Scientist: The target is a DUF1697 domain-containing protein from Leptolyngbyaceae.

Target sequence: MPSYVAFLRAVNVGGRQVKMDKLAEHFKSLGHEDAQTFLTTGNVIFEATDQTSIALGEQMESPIEELLGFRSEVFVRNTSELQAILATAKTLLPNVPNNGALNVAFLKAPLTEAQAEILDGLSSPIDEFLVQGTELYWTCRAAQNSSKCSNGIFESKLKLRSTLRPVGMLTELTEKFFA

Starting minibinder: EDEYSDFYEAELFENAIYNGGRRDEESALKSFIELYVPEAGLPEDLSDEQYEEIVKIFREFYKQYLEERERR

Predicted structure:
């Protein structure tokens, strides 16, 4: 069976605390017996029958919300999609200084032309963006606390939901579970 | 309130660990505080109580991070 990763939005924020063992149990109760978590930001590795990753995430949202007791958007990518994301990220890493950052914001759909124009307007001397498919790649050429960008700013300005993960974390996750 | 402006402590922690160069505990804590303070709307001159609360949040995430690395 193909392997997937679910990236949950807004886990362990304020009053939305979830133990990772409990999150894994929730996925098992949905039929994903081998579900495993990685770190504390709501990353769940699981197996499922072959299907569209975005559709899988969308169909999980209501059952997961019921089990968690709060809304969390679910962004799913399969092994091939993650490896393609990391290949793209590798082409961007030369642009990232030692004190900089490279992050991926996972999206539910490609940006519209209007959304892409708004995103381009957020560019600065230190913040650059690449949108490819359903991922927003954010390069920060300085310490990230110098930036006015954040996942919250992307969500607010683009009027969408997204969840953000460092490329270094995605690399480690992929190496641990899909190598 | 605008639901799109939520504050995400776990994402700040991952940023502190995975971006910005060296990732020993002390440098990661410094990075976390630098990210946390403006996002939380706190003053630059933290009280001892405010500082200790931020450190407590960081150390809980850091403990979980170390446990994850040991699970291999």
């Amino acid at each position: 069976m193909p392997s997937y990763v679910a990236f949950l939005r807004a886990v362990n924020v304020g009053g939305r605390q979830v133990k990772m063992d409990k999150l894994a149990e929730h996925f098992k109760s949905l039929g994903h017996e081998d579900a495993q978590t990685f770190l504390t930001t709501g990353n769940v590795i699981f197996e499922a029958t072959d299907q569209t990753s975005i559709a899988l995430g969308e169909q999980m949202e209501s059952p997961i919300e019921e089990l968690l007791g709060f809304r969390s958007e679910v962004f799913v990518r399969n092994t091939s999609e993650l490896q393609a994301i990391l290949a793209t990220a590798k082409t961007l890493l030369p642009n990232v200084p030692n004190n900089g950052a490279l992050n991926v914001a996972f999206l539910k759909a490609p940006l519209t032309e209007a959304q892409a124009e708004i995103l381009d307007g957020l560019s600065s001397p230190i913040d650059e963006f690449l949108v490819q498919g359903t991922e927003l790649y954010w390069t920060c050429r300085a310490a990230q606390n110098s930036s006015k960008c954040s996942n919250g700013i992307f969500e607010s300005k683009l009027k969408l939901r997204s969840t953000l993960r460092p490329v270094g974390m995605l690399t480690e996750l992929t190496e641990k579970f899909f190598a | 309130e605008d639901e799109y402006s939520d504050f995400y402590e776990a994402e700040l922690f991952e940023n502190a660990i995975y971006n910005g160069g060296r990732r020993d505990e002390e440098s990661a804590l410094k990075s976390f505080i630098e990210l946390y303070v403006p996002e939380a709307g706190l003053p630059e001159d933290l009280s001892d109580e405010q500082y200790e609360e931020i450190v407590k949040i960081f150390r809980e995430f850091y403990k979980q991070y170390l446990e994850e690395r040991e699970r291999r």

All structures and binding changes here come from computation, not measurement.

The first mutant is Y8W. In the binder's first helix, Y8 hydrogen bonds to target R9 and lies against A10 and V13. What happens?

Colleague: It ranks about level with the starting design, which remains the incumbent. W8 only grazes target V13, and binder E14 loses touch with target M169. The tyrosine's contacts seem to count for little in this pose.

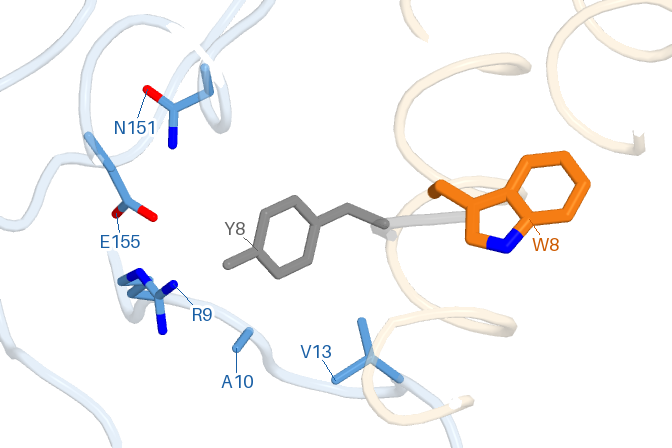
Y8W near target R9, A10 and V13, with the old side chain gray, the new one orange and target residues blue. Only one of the repeated predictions is pictured each time, with dashes for its possible hydrogen bonds; the description keeps to bonds found in a majority of the models.

Scientist: What about G20T? This binder loop glycine makes a backbone-to-backbone hydrogen bond with target G100.

Colleague: That is predicted to bind worse. T20 has no lasting contact, and binder G21 also loses its backbone bond to target N98, although binder A10 gains contact with target T41. A branched side chain probably restricts the shape this loop needs.

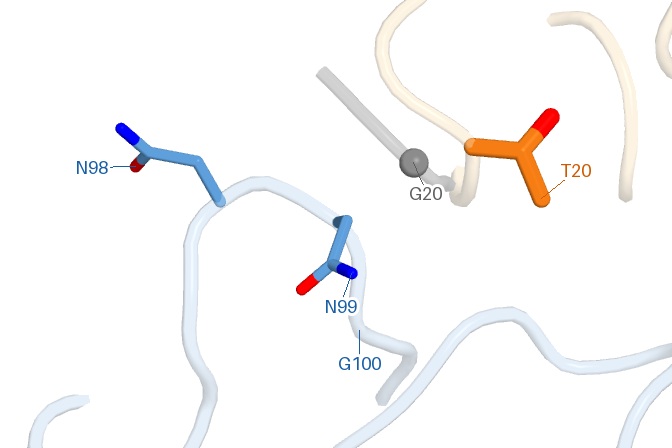
G20T beside target N98, N99 and G100.

Scientist: And Y18S? Y18, in the first helix, rests against target L39, P166, G168, M169 and E172, and hydrogen bonds to E172.

Colleague: It ranks far lower, and the model cannot place the binder with confidence. Serine keeps a hydroxyl, but is presumably too small to cover that largely nonpolar patch or reach the glutamate.

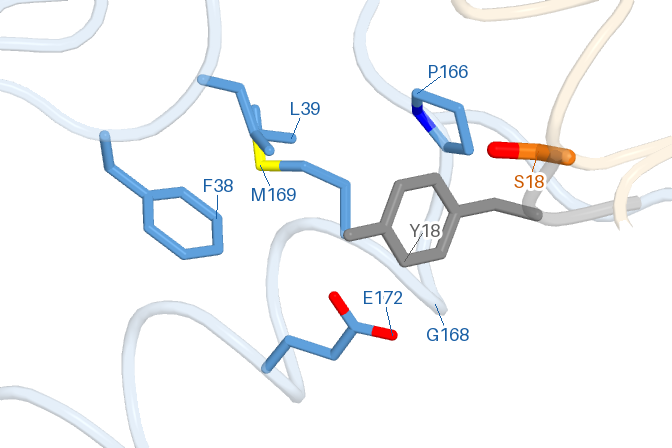
Y18S with target L39, P166, G168, M169 and E172.

Scientist: How does N15M fare? N15, on the same helix, hydrogen bonds to target Q144.

Colleague: It comes out ahead in the prediction and becomes the incumbent. M15 nestles against target W138, Q144 and L164, so a flexible, nonpolar side chain likely suits this spot better than a short amide. Binder N19 now bonds to target Q144, giving up the backbone of L102. Binder D6 also meets target R9, and binder E39 bonds to target S150.

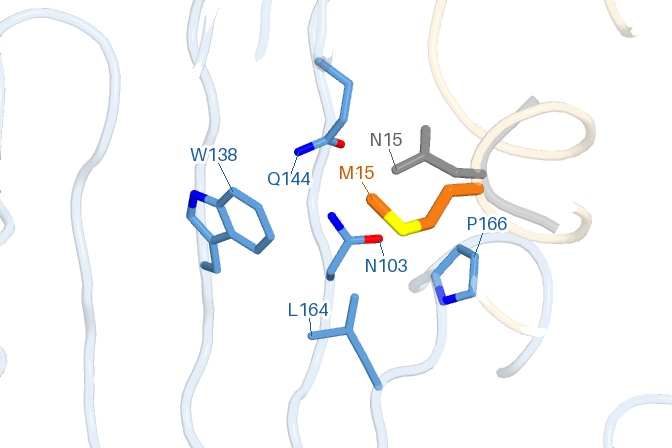
N15M among target W138, Q144 and L164.

Scientist: Take N19Q, in the loop after that helix. N19 touches target A101 and hydrogen bonds to N103 and Q144.

Colleague: The mutant ranks worse than the incumbent. Q19 merely leans on target Q144, with neither hydrogen bond, and binder Y4 and D6 lose contact with target K159 and R9, respectively. The extra methylene probably puts the amide out of register with its partners.

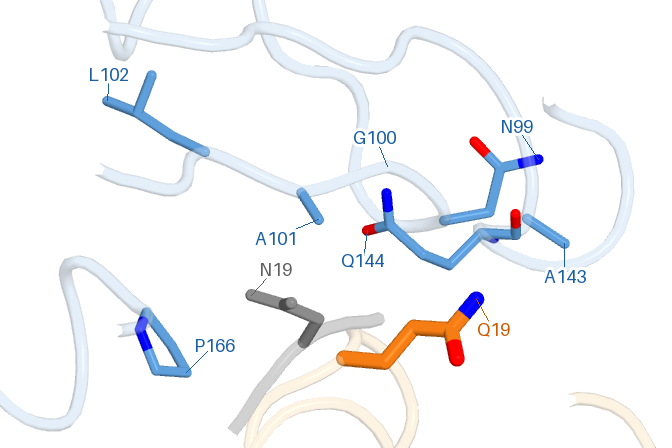
N19Q near target A101, L102 and Q144.

Scientist: In the binder's second helix, E39 has that hydrogen bond to target S150. What does E39D do?

Colleague: Predicted binding is worse. D39 finds no regular partner, while binder Y4 leaves target K159 and binder D6 loses its salt bridge to target R9. The charge is unchanged, so the shorter reach is a plausible cause.

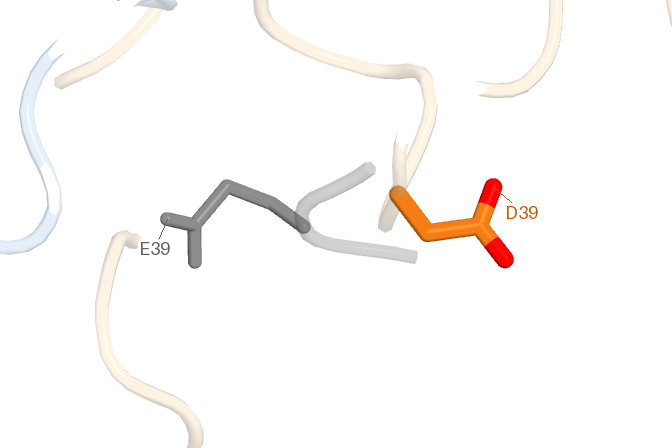
E39D with the old binder laid onto the new pose and no target residue close enough to draw.

Scientist: How about E34Q? Also in the second helix, E34 sits against target N145.

Colleague: The ranking is essentially unchanged, so the incumbent stays. Q34 keeps the contact and adds a hydrogen bond to N145, but binder G20 loses its backbone bond to target G100. Those effects may cancel, and a charge seems unnecessary here.

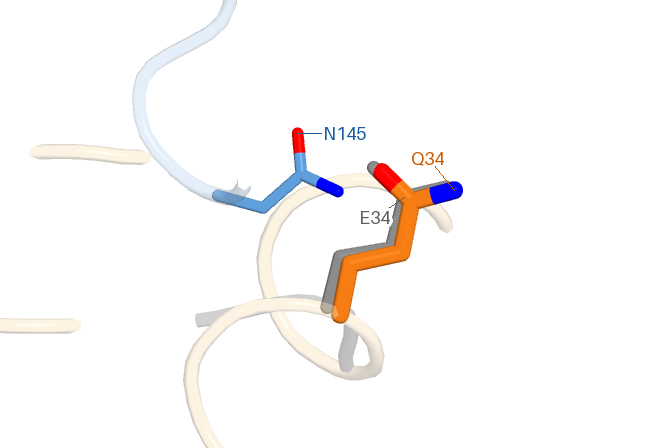
E34Q next to target N145.

Scientist: What about E14K? From the first helix, E14 hydrogen bonds to target T41 and contacts T41, P166 and M169.

Colleague: This one falls far behind in the prediction, with no reliable placement of the binder. Lysine cannot accept a hydrogen bond as a carboxylate does, and its positive charge may be unwelcome near target R165.

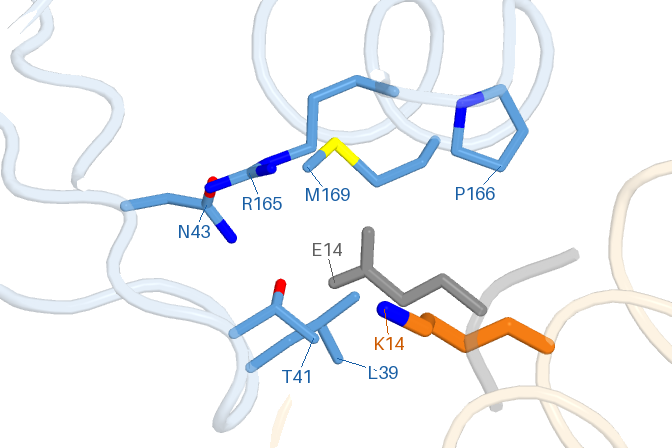
E14K with target T41, R165, P166 and M169.

Scientist: And D2E? D2, in the loop at the binder's N-terminus, just brushes target S156.

Colleague: It ranks higher and takes over as the incumbent, with N15M retained. E2 has no persistent target contact. Binder E68 gains a hydrogen bond to the backbone of target L39, and binder R72 no longer sits near the like charge of target K176, but binder D6 loses its salt bridge to target R9. These distant shifts do not clearly explain the gain.

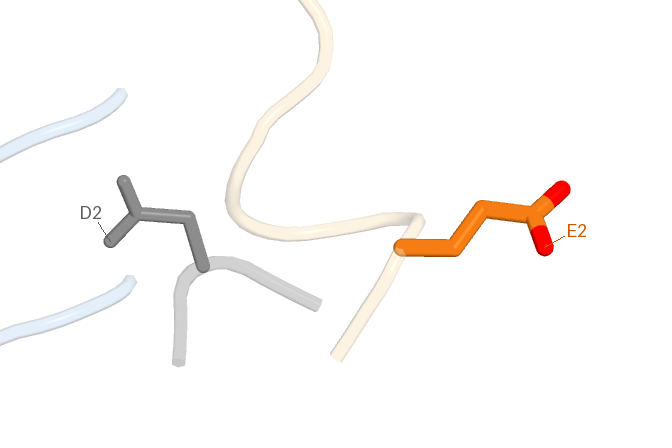
D2E with the old binder laid onto the new pose and no target residue near enough to show.

Scientist: F7, in the first helix, makes only glancing contact with target V13. How does F7Y do?

Colleague: It is predicted to bind worse. Y7 settles against target R9 and A10, and binder D6 meets target G14. However, binder Y8 loses target A10, binder F61 loses target N12, and binder E68 loses its bond to the target L39 backbone. The ring's new position may cost more elsewhere than it earns locally.

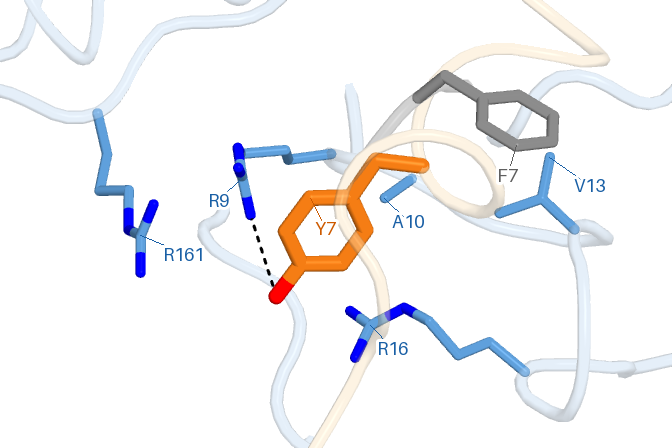
F7Y near target R9, A10 and V13.

Scientist: Consider E11W, a turn further along. E11 forms a salt bridge with target R165, hydrogen bonds to T163 and the L164 backbone, and lies against L164.

Colleague: The mutant ranks much worse. W11 keeps the L164 interactions but loses the salt bridge and the T163 bond. The pose shifts, and despite some new contacts elsewhere, binder M15 comes away from target W138. A bulky ring probably fits poorly in this polar site.

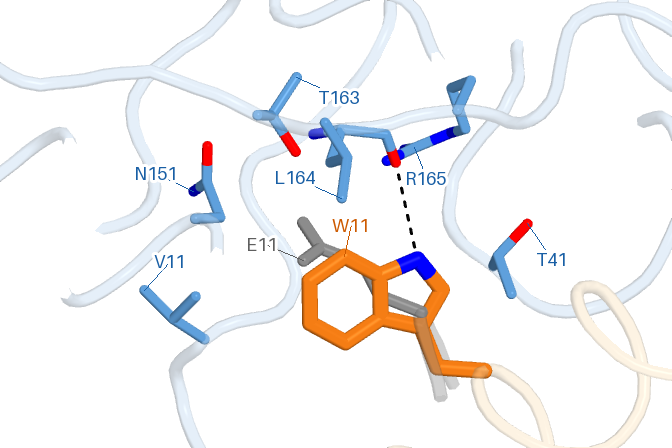
E11W with target T163, L164 and R165.

Scientist: Back at binder E39, with its hydrogen bond to target S150, what about E39N?

Colleague: It comes out behind in the prediction. N39 hardly reaches S150, and binder E68 loses its bond to the target L39 backbone. Aspartate and asparagine differ in charge but are both shorter than glutamate, which suggests length matters here.

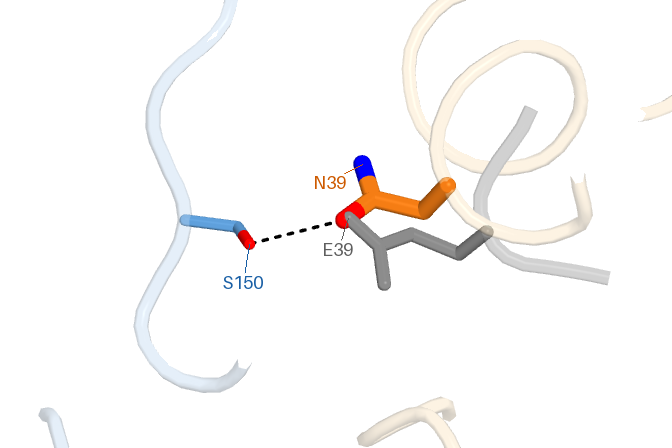
E39N beside target S150.

Scientist: What does L35Y do? L35, in the second helix, rests against target Q144 and N145.

Colleague: Predicted binding is far worse. Y35 touches the same residues, but binder M15 loses target W138 and Q144, and binder G21 loses its backbone bond to target N98. The larger ring may crowd the methionine out of its site.

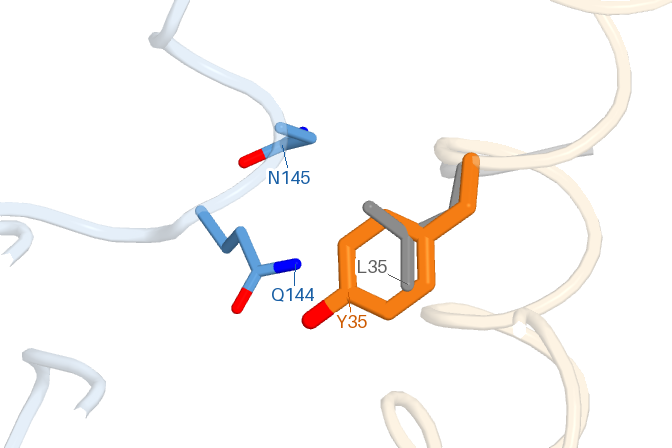
L35Y against target Q144 and N145.

Scientist: And F7E? The incumbent's F7 still only skims target V13.

Colleague: That ranks better and becomes the incumbent, keeping D2E and N15M. E7 forms a salt bridge with target R9 and touches A10, though it also lies near the negative E155. The pose shifts: binder Y8 trades target A10 for N151, G152 and E155, while binder E11 loses its salt bridge to target R165. Tyrosine also reached R9 without a benefit, so charge pairing is a likely contributor, perhaps along with the new pose.

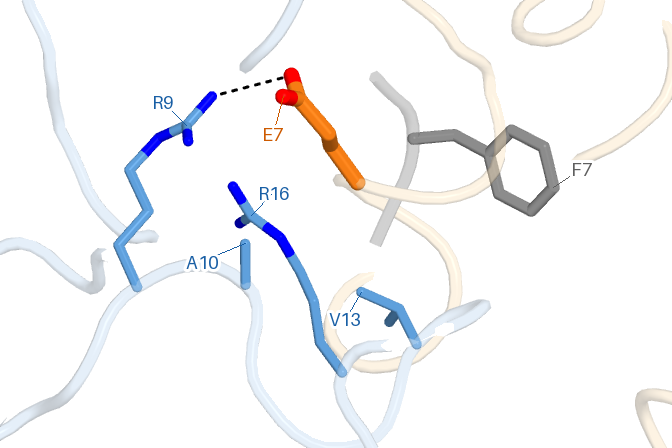
F7E near target R9, A10, V13 and R16.

Scientist: In the binder's third helix, E68 now contacts target M20, L39 and T40. How does E68Y compare?

Colleague: It is about even in the prediction and is not carried forward. Y68 lies against target F38 and L39 and hydrogen bonds to K176. Salt bridges form from binder E14 to target R165 and from binder R23 to target E172, but binder E14 loses target M169 and binder N19 loses its bond to target Q144. It looks like an equal trade.

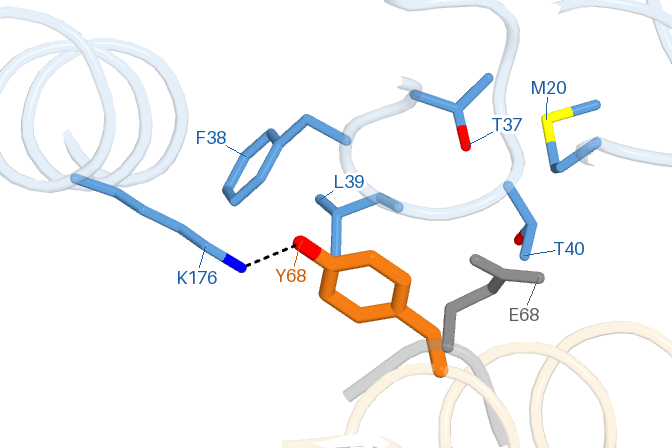
E68Y with target M20, F38, L39, T40 and K176.

Scientist: What about L12N? L12 is in the first helix and has no consistent target contact.

Colleague: It ranks lower. The new asparagine has no such contact either, yet binder N19 and E39 lose their hydrogen bonds to target Q144 and S150, respectively. Leucine may support the binder's own fold, and asparagine is more polar and a poorer helix former.

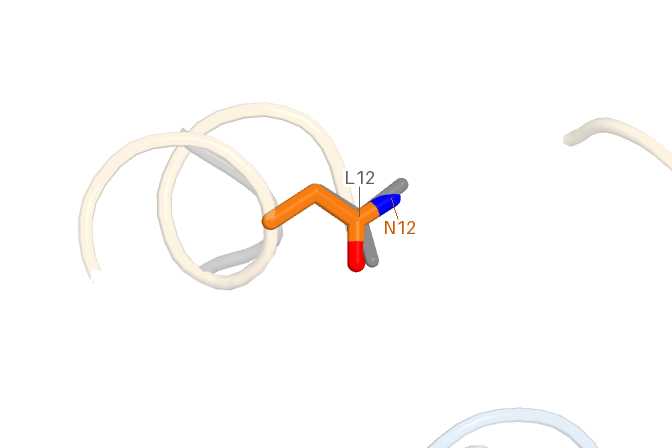
L12N, with no target residue close enough to draw.

Scientist: How does Y18I fare? Binder Y18 still covers target L39, P166, G168 and M169 and hydrogen bonds to E172.

Colleague: It is predicted to bind much worse, and the binder's position becomes uncertain. Neither serine's hydroxyl nor isoleucine's nonpolar bulk replaces tyrosine, so the site probably wants the broad ring, the far-reaching hydroxyl, or both.

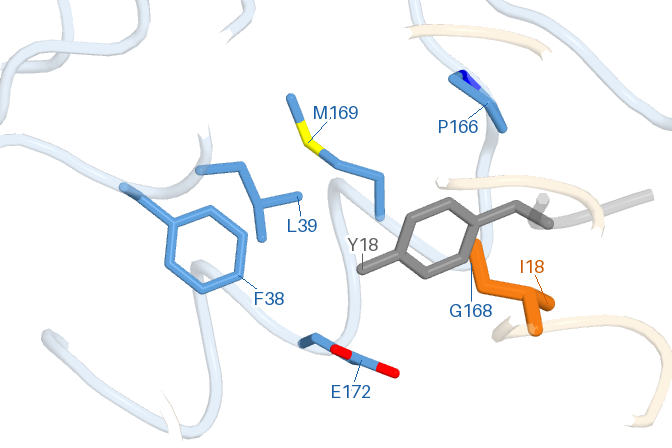
Y18I with target L39, P166, G168, M169 and E172.

Scientist: And E9R? Binder E9, in the first helix, makes only faint contact with target V13.

Colleague: It ranks far below the incumbent. The arginine touches V13 just as lightly, and binder R72 comes near the like charge of target K176. The contacts do not explain so large a drop, though reversing the charge might disturb the binder itself or its attraction to the target's arginines.

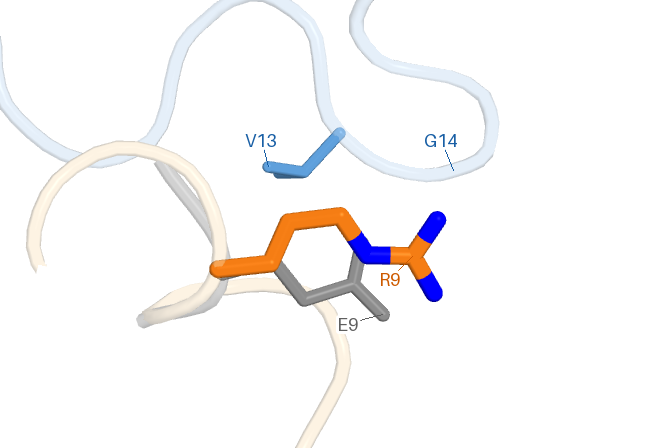
E9R beside target V13 and G14.

Scientist: Which design is best overall?

Colleague: The one carrying D2E, F7E and N15M. It ranks far higher than the start, and its predicted interface is confident.

Final sequence: EEEYSDEYEAELFEMAIYNGGRRDEESALKSFIELYVPEAGLPEDLSDEQYEEIVKIFREFYKQYLEERERR

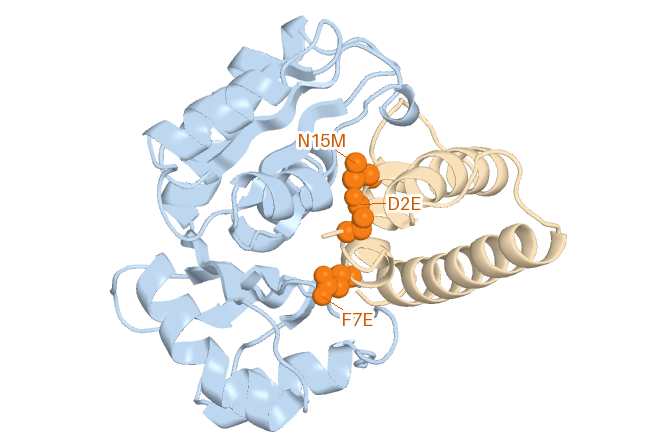
The final complex, with the target pale blue, the binder pale orange and side chains that differ from the start as orange spheres.

Scientist: So what does this target want from a binder?

Colleague: The predictions favor an interface carried by the first helix. They want tyrosine at binder position 18, over target L39, P166 and M169 and bonded to E172, and methionine at 15, against target W138 and L164. Glutamates suit binder positions 7, 11 and 14: E7 pairs with target R9, E11 bonds to target N151, T163 and the L164 backbone, and E14 bonds to target T41.

Beyond that helix, they favor asparagine at binder position 19 for target N103 and Q144, glycine at 20 for backbone pairing with target G100, leucine at 35 against target Q144, and glutamate's reach at 39 for target S150. Binder E2, E9 and L12 are worth keeping despite little or no target contact. Positions 34 and 68 tolerate the changes tried, as does 8, though only the earlier pose was examined there.

The changes to avoid, by these predictions, are positive charge at binder positions 9 and 14, bulky rings at 11 and 35, smaller side chains at 18 and 39, a polar replacement at 12, and added bulk at 19 and 20.